# Design review: a minibinder for a Morganellaceae S33 domain protein

The starting design is a 68-residue minibinder with a long N-terminal stretch, mostly loop, followed by two helices. Its target is a serine aminopeptidase S33 domain-containing protein from Morganellaceae, possibly a single domain of it. All structures and binding outcomes here are computed, not measured.

Target: MGALFSFYALKNGLFAKKIISISSVCEFKYATYRAASFVNLKYKTINALYSKLEKIFRSKTIWTDFSADNKIDDVGSKIIIIHDRFDDYVDYSQSKKINDAVKDSKMISTEGLGHFKILSEDSVVKHILIEINDSDIKDRLSLMFSGN

Starting design: MGVKSIIIIILGGGKPIIIANDESSSPDPEKARAFRRIQLEAMRDVLKEEGDPENLKALKKVEELLKQ

Predicted complex (target, then binder):
């Protein structure tokens, strides 16, 4: 959910030169479904949840409005997307939807890392550092990925 | 959702903003927390409106998450 809110903020005035998205959801409905599944809601209850959220927001277009791929090309940012093809926690198709929505995008796919190990994989960290090309930020990211 | 997704935002001429997959990682943490709370309250309300005893575990889990 935090990732979708970040894309929403970008579409609402936060200017960014480049965005690096790692194993992100795209669709607000998918994210809502995953949150509902985490607390073991049944399908009937999930459908009622969708209707409740439409009433709370007074909009039926929230499923588009809050999705990362909606109007993201208008932001003008270069987007680097990193996702494991066999991620069984956030479907790879979520990152593919973001990639397909942006003309200036680059997708880096991995295999066999899944959702959790991708952030500690040396080859992935190296790709991130190349895309950032800023020594101060490289130091901070190296500390974050090394577990400090 | 308790998973880590990282969004890194690089501003023109400035330092990038590093965003992890939690409420504190958002560009606006208070709005992100409010949004999560809206979803959890909607789940609780739907579960209570249905009144199905089979949903008791789900309702308890949602109410526990709302206390955080």
């Amino acid at each position: 959910m935090g990732a979708l809110f970040s894309f929403y903020a970008l579409k609402n005035g936060l200017f960014a030169k480049k965005i690096i998205s790692i194993s992100s959801v795209c669709e607000f409905k998918y994210a809502t479904y995953r949150a509902a599944s985490f607390v073991n809601l049944k399908y009937k209850t999930i459908n009622a949840l969708y209707s409740k959220l439409e009433k709370i927001f007074r909009s039926k277009t929230i499923w588009t409005d809050f999705s990362a791929d909606n109007k993201i090309d208008d932001v003008g940012s270069k987007i680097i997307i990193i996702h494991d093809r066999f991620d069984d926690y956030v479907d790879y198709s979520q990152s593919k939807k973001i990639n397909d929505a942006v003309k200036d995008s680059k997708m880096i796919s991995t295999e066999g890392l899944g959702h959790f190990k991708i952030l500690s994989e040396d080859s992935v960290v190296k790709h991130i550092l190349i895309e950032i090309n800023d020594s101060d930020i490289k130091d901070r990211l190296s500390l974050m990925f090394s577990g400090n | 959702m308790g998973v880590k997704s990282i969004i890194i935002i690089i501003l023109g001429g400035g330092k990038p903003i590093i965003i992890a997959n939690d409420e504190s990682s958002s560009p606006d943490p208070e709005k992100a927390r409010a949004f999560r709370r809206i979803q959890l309250e909607a789940m609780r309300d739907v579960l209570k409106e249905e009144g199905d005893p089979e949903n008791l575990k789900a309702l308890k889990k949602v109410e526990e998450l709302l206390k955080q």

The binder's N-terminal stretch forms backbone hydrogen bonds with target Lys17, Lys18, Ile20 and Ile22. Its first helix lies across a largely hydrophobic surface running from target Phe28 and Phe57 to Leu41 and Thr45, and its second touches target Phe38, Val39 and Lys42. Each candidate is built from, and compared with, the current lead, initially the starting design.

## 1. F35M

Binder Phe35, in the first helix, packs against target Met1, Phe28, Phe57 and Phe66. Of the two designs, the F35M candidate is predicted to be the better binder, and it becomes the current lead. Methionine keeps those partners and adds target Phe5, which binder Asp28 no longer touches. A flexible chain may fit among these aromatic rings more easily than another rigid ring.

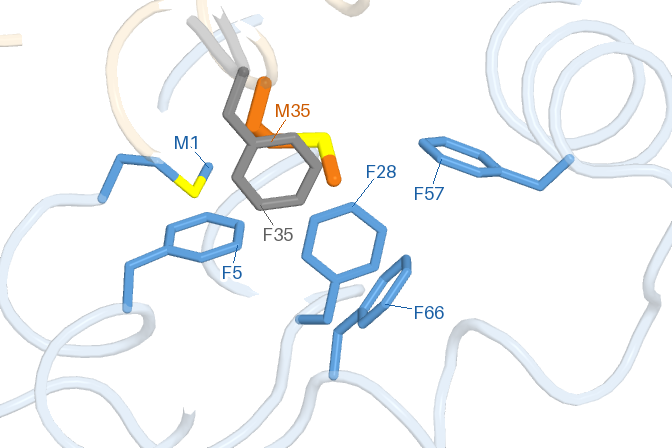
F35M with target Met1, Phe5, Phe28, Phe57 and Phe66; close-ups show the old side chain in gray, the new in orange and target residues in blue. The close-ups each come from a single predicted structure, whose polar contacts are dashed; only those that persist from model to model count as bonds in the text.

## 2. M35I and Q39R

Binder Met35 sits in that aromatic cluster, while Gln39, a turn along, hydrogen-bonds to target Thr32. After M35I and Q39R, predicted affinity is about level with the current lead, which stays. Ile35 reaches only target Phe28, and Arg39 touches Thr32 without the hydrogen bond. A new salt bridge from binder Lys15 to target Asp136 may compensate, but the mutations' effects cannot be separated.

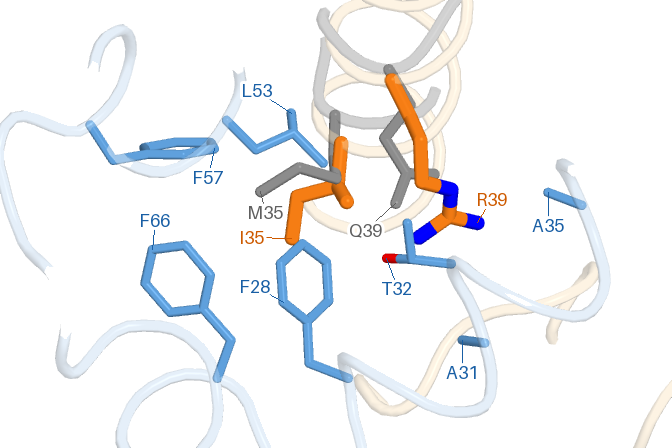
M35I and Q39R among target Phe28, Thr32, Phe57 and Phe66.

## 3. E50G

Binder Glu50, late in the first helix, packs against and hydrogen-bonds to target Thr45. Bearing E50G, the binder is expected to bind less strongly. Glycine makes no steady contact, and a new salt bridge from binder Asp45 to target Lys52 does not make up the difference. Losing the polar partner for Thr45 probably matters, and glycine may also loosen the helix.

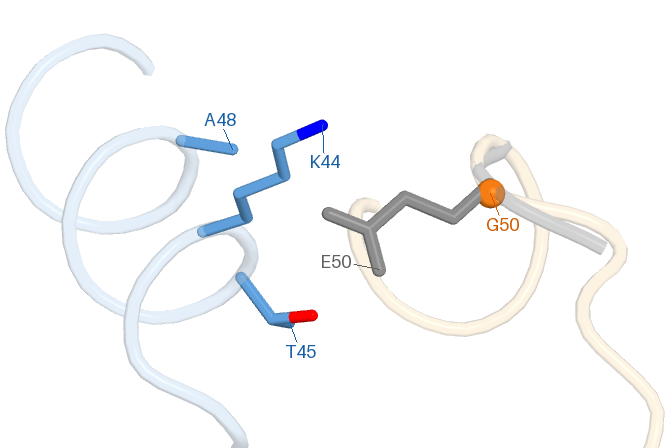
E50G beside target Lys44, Thr45 and Ala48.

## 4. V46T

Binder Val46, in the first helix, rests on target Ala48 and Lys52. Carrying V46T, the binder is impaired in modelled binding. Threonine keeps only the Ala48 contact. It is close to valine in shape, so the likely cost is placing a hydroxyl where a methyl suited the nonpolar surroundings, including the lysine's carbon chain.

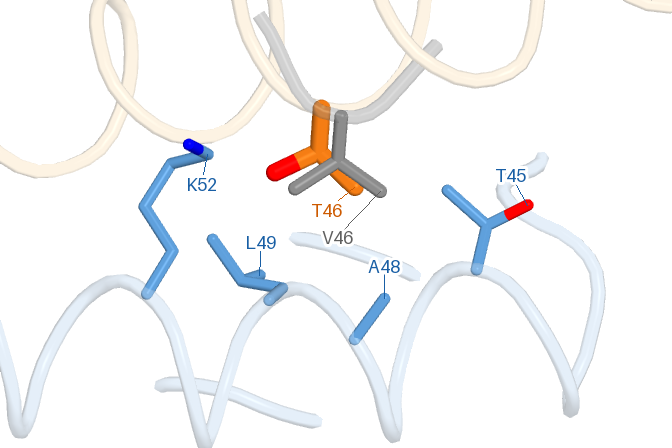
V46T with target Thr45, Ala48, Leu49 and Lys52.

## 5. K61V

Binder Lys61, in the second helix, packs on target Phe38 and Val39 and hydrogen-bonds to the Phe38 backbone. Between the current lead and the K61V candidate, the lead is by far the better predicted binder. Valine touches only Val39. Lysine apparently does two jobs, packing with its long chain and donating a hydrogen bond at its tip, and valine has neither the reach nor the donor.

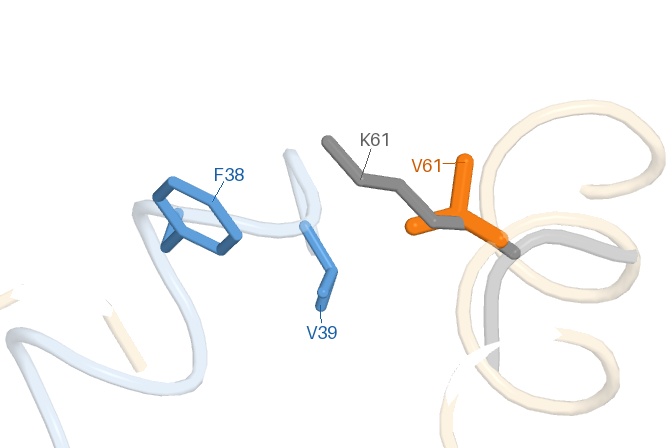
K61V next to target Phe38 and Val39.

## 6. Q39W

Binder Gln39 contributes its hydrogen bond to target Thr32. After Q39W, computed affinity is on a par with the current lead, so the mutation is not kept. Tryptophan still bonds to Thr32 and also packs on target Met1, Phe28, Ala31, Ala35 and Leu53, while binder Met35 loses target Phe66. There seems to be room for a large ring, though the added contact brings no net benefit.

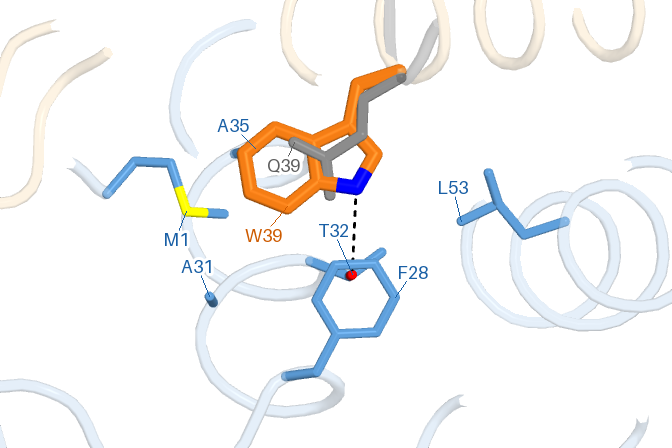
Q39W among target Met1, Phe28, Ala31, Thr32, Ala35 and Leu53.

## 7. I38V

In the current lead, Ile38 of the first helix touches target Ile56 and Phe57. With I38V, the binder is expected to bind about as strongly, and the lead stands. Valine, a carbon shorter, keeps Phe57 and gives up Ile56, which suggests the Ile56 contact is dispensable.

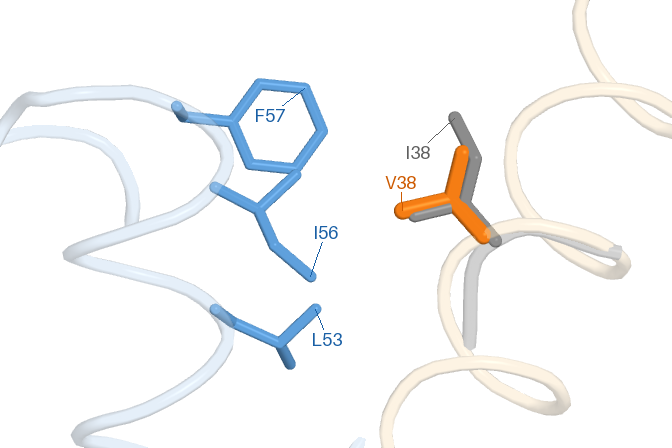
I38V with target Leu53, Ile56 and Phe57.

## 8. A42D

Binder Ala42, in the middle of the first helix's binding face, packs on target Leu53. Carrying A42D, the binder is severely impaired in predicted binding. No reliable bound arrangement emerges, so there are no new contacts to read. Pressing a larger, charged group against a leucine would plausibly cost both space and the carboxylate's hydration.

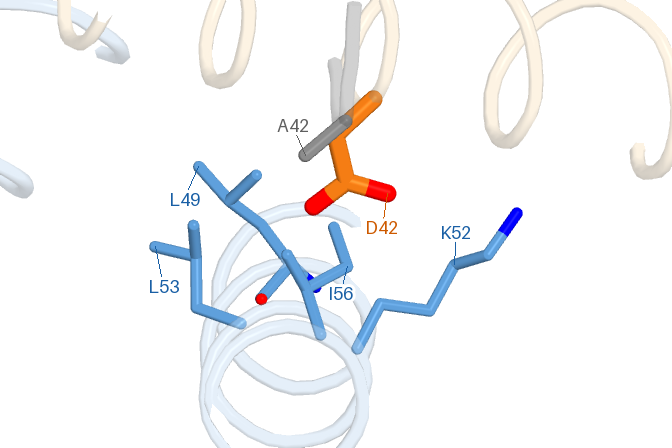
A42D with target Leu49, Lys52, Leu53 and Ile56.

## 9. I18L

Ile18, in the binder's strand, has no steady target contact in the current lead. Neither the lead nor the I18L candidate is predicted to be the better binder, so isoleucine stays. Leucine is equally uninvolved, which fits a neutral exchange of similar side chains.

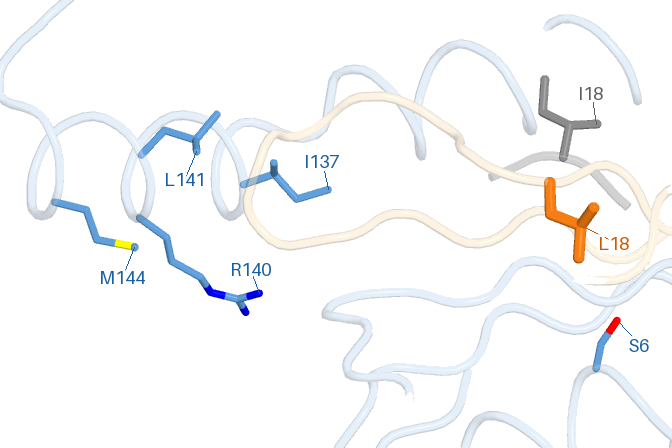
I18L near target Ser6, Ile137, Arg140, Leu141 and Met144.

## 10. I7N

Ile7, in the binder's N-terminal loop, packs on target Ala3, Ser6, Phe7 and Ser21. After I7N, modelled affinity is essentially unchanged, and the mutation is not adopted here. The binder shifts its pose, and asparagine makes no lasting contact. The isoleucine's packing appears expendable, perhaps because the loop can settle in other ways.

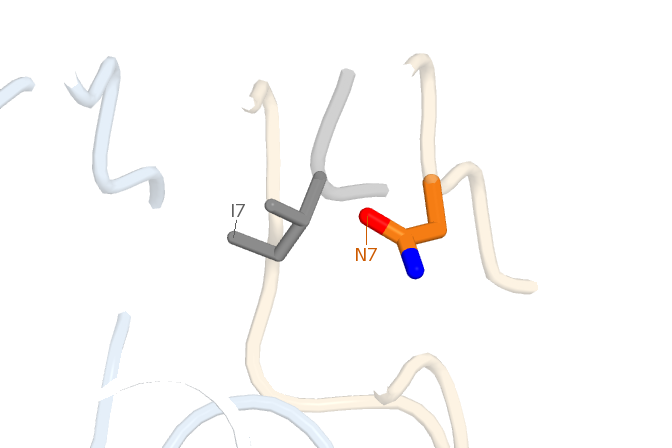
I7N, with the old binder overlaid on the new pose and no target residue close enough to draw.

## 11. L11I and D45E

Binder Leu11, in the loop, touches target Ala16, and Asp45, in the first helix, grazes target Lys52. Bearing L11I and D45E, the binder is predicted to bind less strongly. The pose shifts: Ile11 meets target Ile22 and Leu119, Glu45 forms a salt bridge with Lys52, and binder Lys4 and Ile6 lose hydrogen bonds to target His115 and Ile22. The rearrangement may outweigh the new contacts, but neither mutation can be singled out.

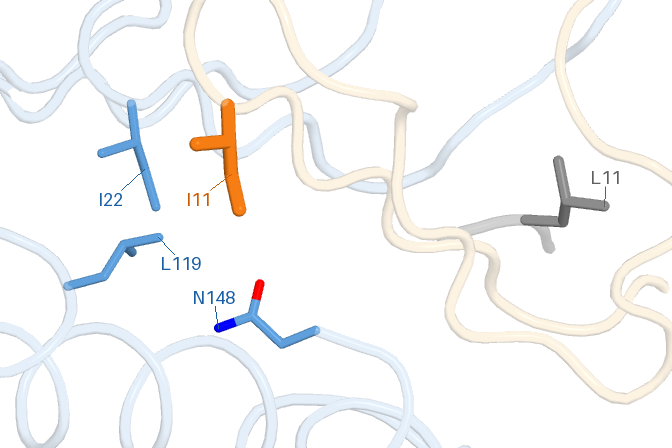
L11I with target Ile22, Leu119 and Asn148, the old binder overlaid on the new pose.

## 12. L11E and M43A

Binder Leu11 touches target Ala16, while Met43, in the first helix, packs on target Ala35, Ala36, Leu41 and Leu49. Carrying L11E and M43A, the binder is about unchanged in computed binding, and the current lead remains. Glu11 finds no stable partner, and Ala43 only brushes Leu41 and Leu49. The pose shifts, and binder Pro16 gains a backbone hydrogen bond to target Lys17. That may mask lost packing, so Met43 is not shown to be dispensable.

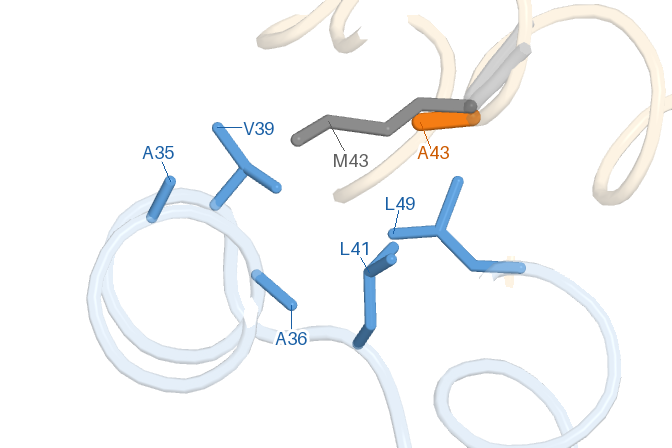
M43A among target Ala35, Ala36, Val39, Leu41 and Leu49.

## 13. G2L

Gly2, near the binder's N-terminus, makes only glancing contact with target Tyr89. The predictions favor neither the G2L candidate nor the current lead, which is retained. Leucine packs on target Phe38, but a contact from a presumably mobile chain end may add little.

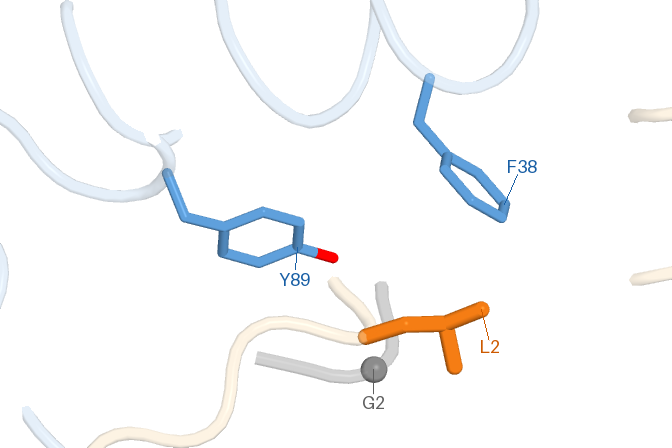
G2L with target Phe38 and Tyr89.

## 14. I7N and M35F

Binder Ile7 packs on target Ala3, Ser6, Phe7 and Ser21, and Met35 occupies the aromatic cluster. After I7N and M35F, the binder shows a predicted loss in affinity. The pose shifts and Asn7 has no steady partner, while Phe35 touches the same residues as methionine, so its contacts do not explain the loss. Since I7N alone is neutral and F35M alone helps, the returning phenylalanine is the likely cause.

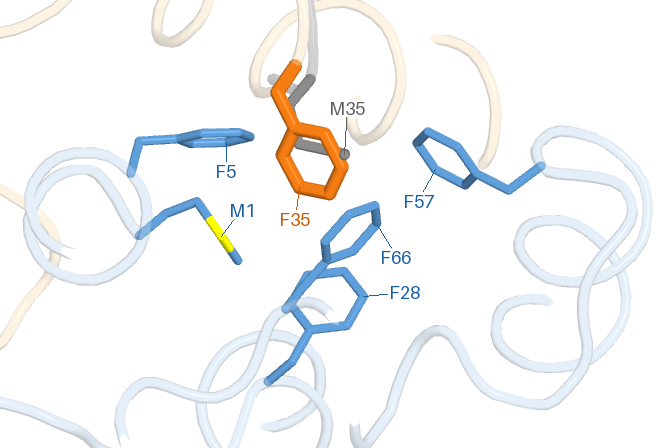
M35F with target Met1, Phe5, Phe28, Phe57 and Phe66.

## 15. G14H and I38F

Binder Gly14, in the loop, has no steady contact, and Ile38 lies on target Ile56 and Phe57. Bearing G14H and I38F, the binder is expected to bind far less strongly. His14 stays clear of the target, and Phe38 of the binder keeps only target Phe57. The ring may be too bulky there, or the loop may need glycine's flexibility; this pair cannot distinguish the two.

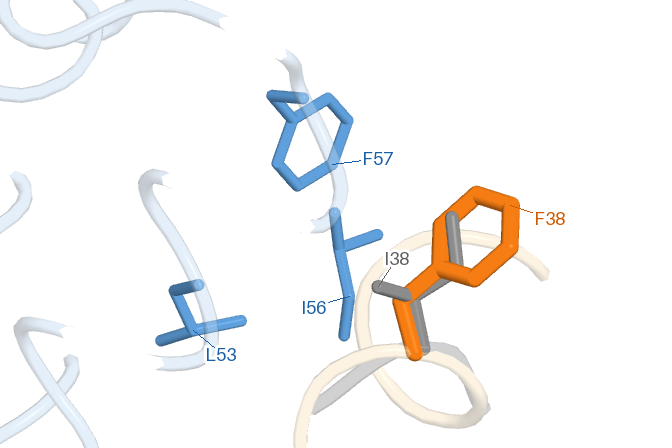
I38F beside target Leu53, Ile56 and Phe57.

## 16. I7N and I9S

In the binder's loop, Ile7 packs on target Ala3, Ser6, Phe7 and Ser21, and Ile9 on target Leu10. Carrying I7N and I9S, the binder is improved in predicted binding and becomes the current lead.

The pose shifts, leaving Asn7 just grazing target Met144 and Ser9 without a steady contact. Binder Lys15 gains target Lys17, while Lys4 and Ile6 lose their hydrogen bonds to target His115 and Ile22. These contacts do not explain the gain, though a more polar loop may settle more readily. I7N alone is neutral, so I9S probably contributes, either by itself or through the combination.

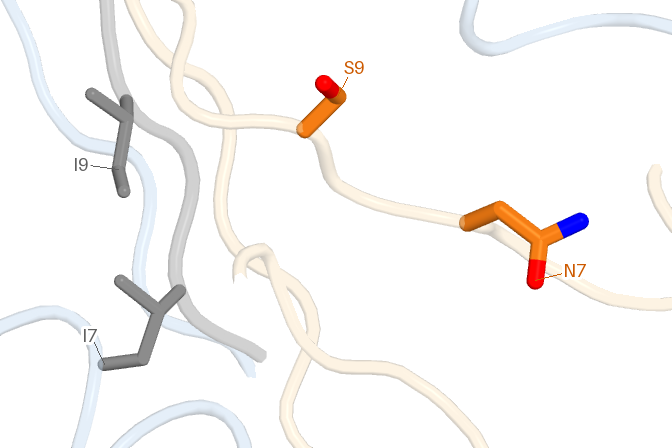
I7N and I9S, with the old binder overlaid on the new pose and no target residue close enough to draw.

## 17. M1L

Binder Met1 has no steady target contact in the current lead. Of the lead and the M1L candidate, neither is computed to bind better, and methionine stays. Leucine also remains off the target, consistent with an uninvolved chain end.

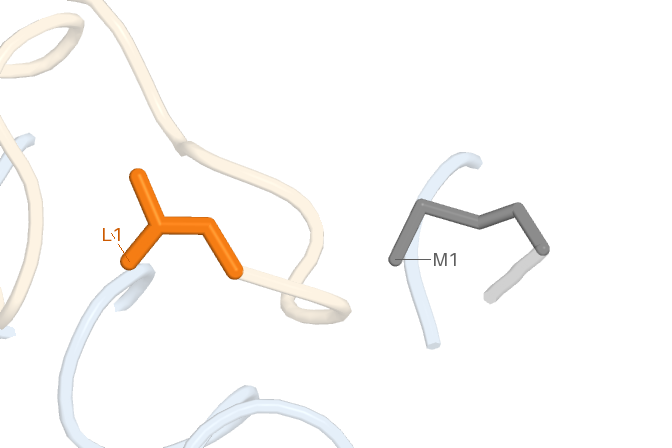
M1L, with the old binder overlaid on the new pose and no target residue within drawing range.

## 18. I10L

Binder Ile10, in the loop, likewise lacks a steady contact in the current lead. After I10L, predicted affinity is about the same, so the lead is kept. Leucine finds no partner either, and new packing of binder Ile17 on target Ile20 and Ile132 brings no evident benefit.

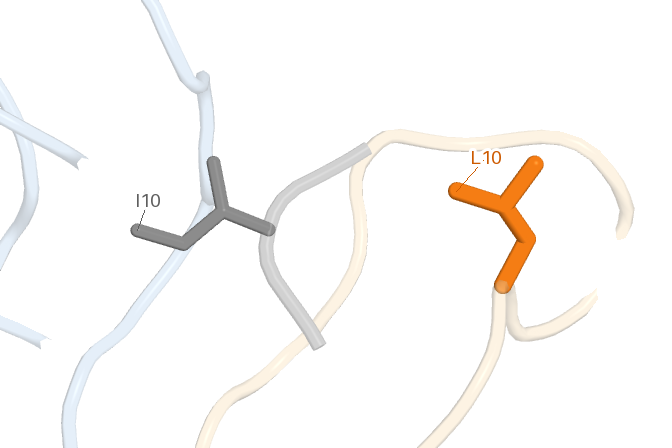
I10L, with the old binder overlaid on the new pose and no target residue near enough to show.

## 19. V46W

Binder Val46 still rests on target Ala48 and Lys52. Bearing V46W, the binder is predicted to bind far less strongly, and no dependable pose is found. The indole probably cannot fit between the binder and target helices. Together with V46T, this suggests the position needs a side chain that is both compact and nonpolar.

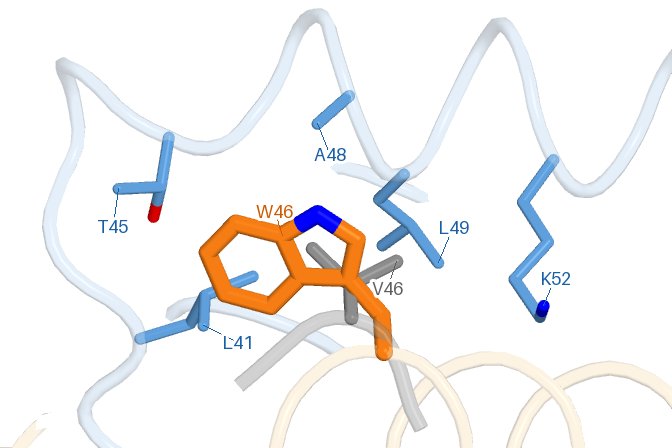
V46W with target Leu41, Thr45, Ala48, Leu49 and Lys52.

## The best design

The best design is candidate 16, which carries F35M, I7N and I9S. It is predicted to bind far better than the starting design, with a confidently modelled interface.

Final design: MGVKSINISILGGGKPIIIANDESSSPDPEKARAMRRIQLEAMRDVLKEEGDPENLKALKKVEELLKQ

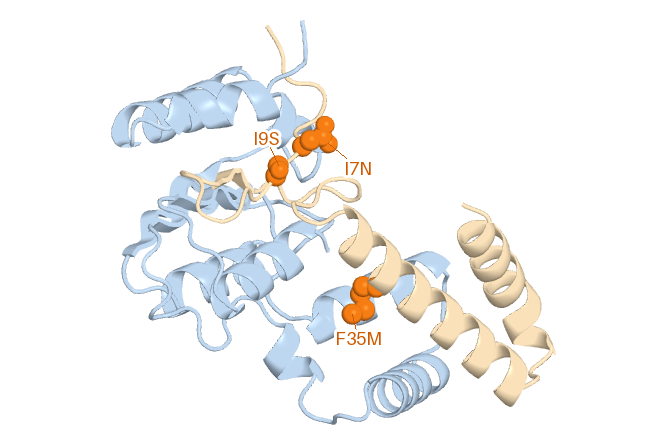
The whole final complex, with the target pale blue, the binder pale orange and side chains that differ from the start as orange spheres.

## What this target wants from a binder

The predictions favor an interface carried by the two helices. Along the first, they favor methionine over phenylalanine at binder position 35, against target Phe5, Phe28, Phe57 and Phe66. Position 38 accepts isoleucine or valine against target Phe57, and position 39 accepts glutamine or tryptophan, both bonding to target Thr32. Small nonpolar residues suit position 42, against target Leu53, and position 46, against target Ala48 and Lys52.

Around this core, the predictions favor keeping binder Glu50 for target Thr45 and Lys61 for target Phe38. Binder Met43, Leu47, Val62 and Leu65 add packing, and Glu49 and Glu54 pair with target Lys52 and Lys42, though none is tested alone. The N-terminal loop is more forgiving, and does better with asparagine at 7 and serine at 9 together.

The changes to avoid are aspartate at 42, a polar or bulky side chain at 46, and shortening 50 or 61 so that their hydrogen bonds disappear. Phenylalanine at 38 and histidine at 14 are suspect as a pair. Extra contacts alone, as with tryptophan at 39 or leucine at 2, do not raise predicted affinity.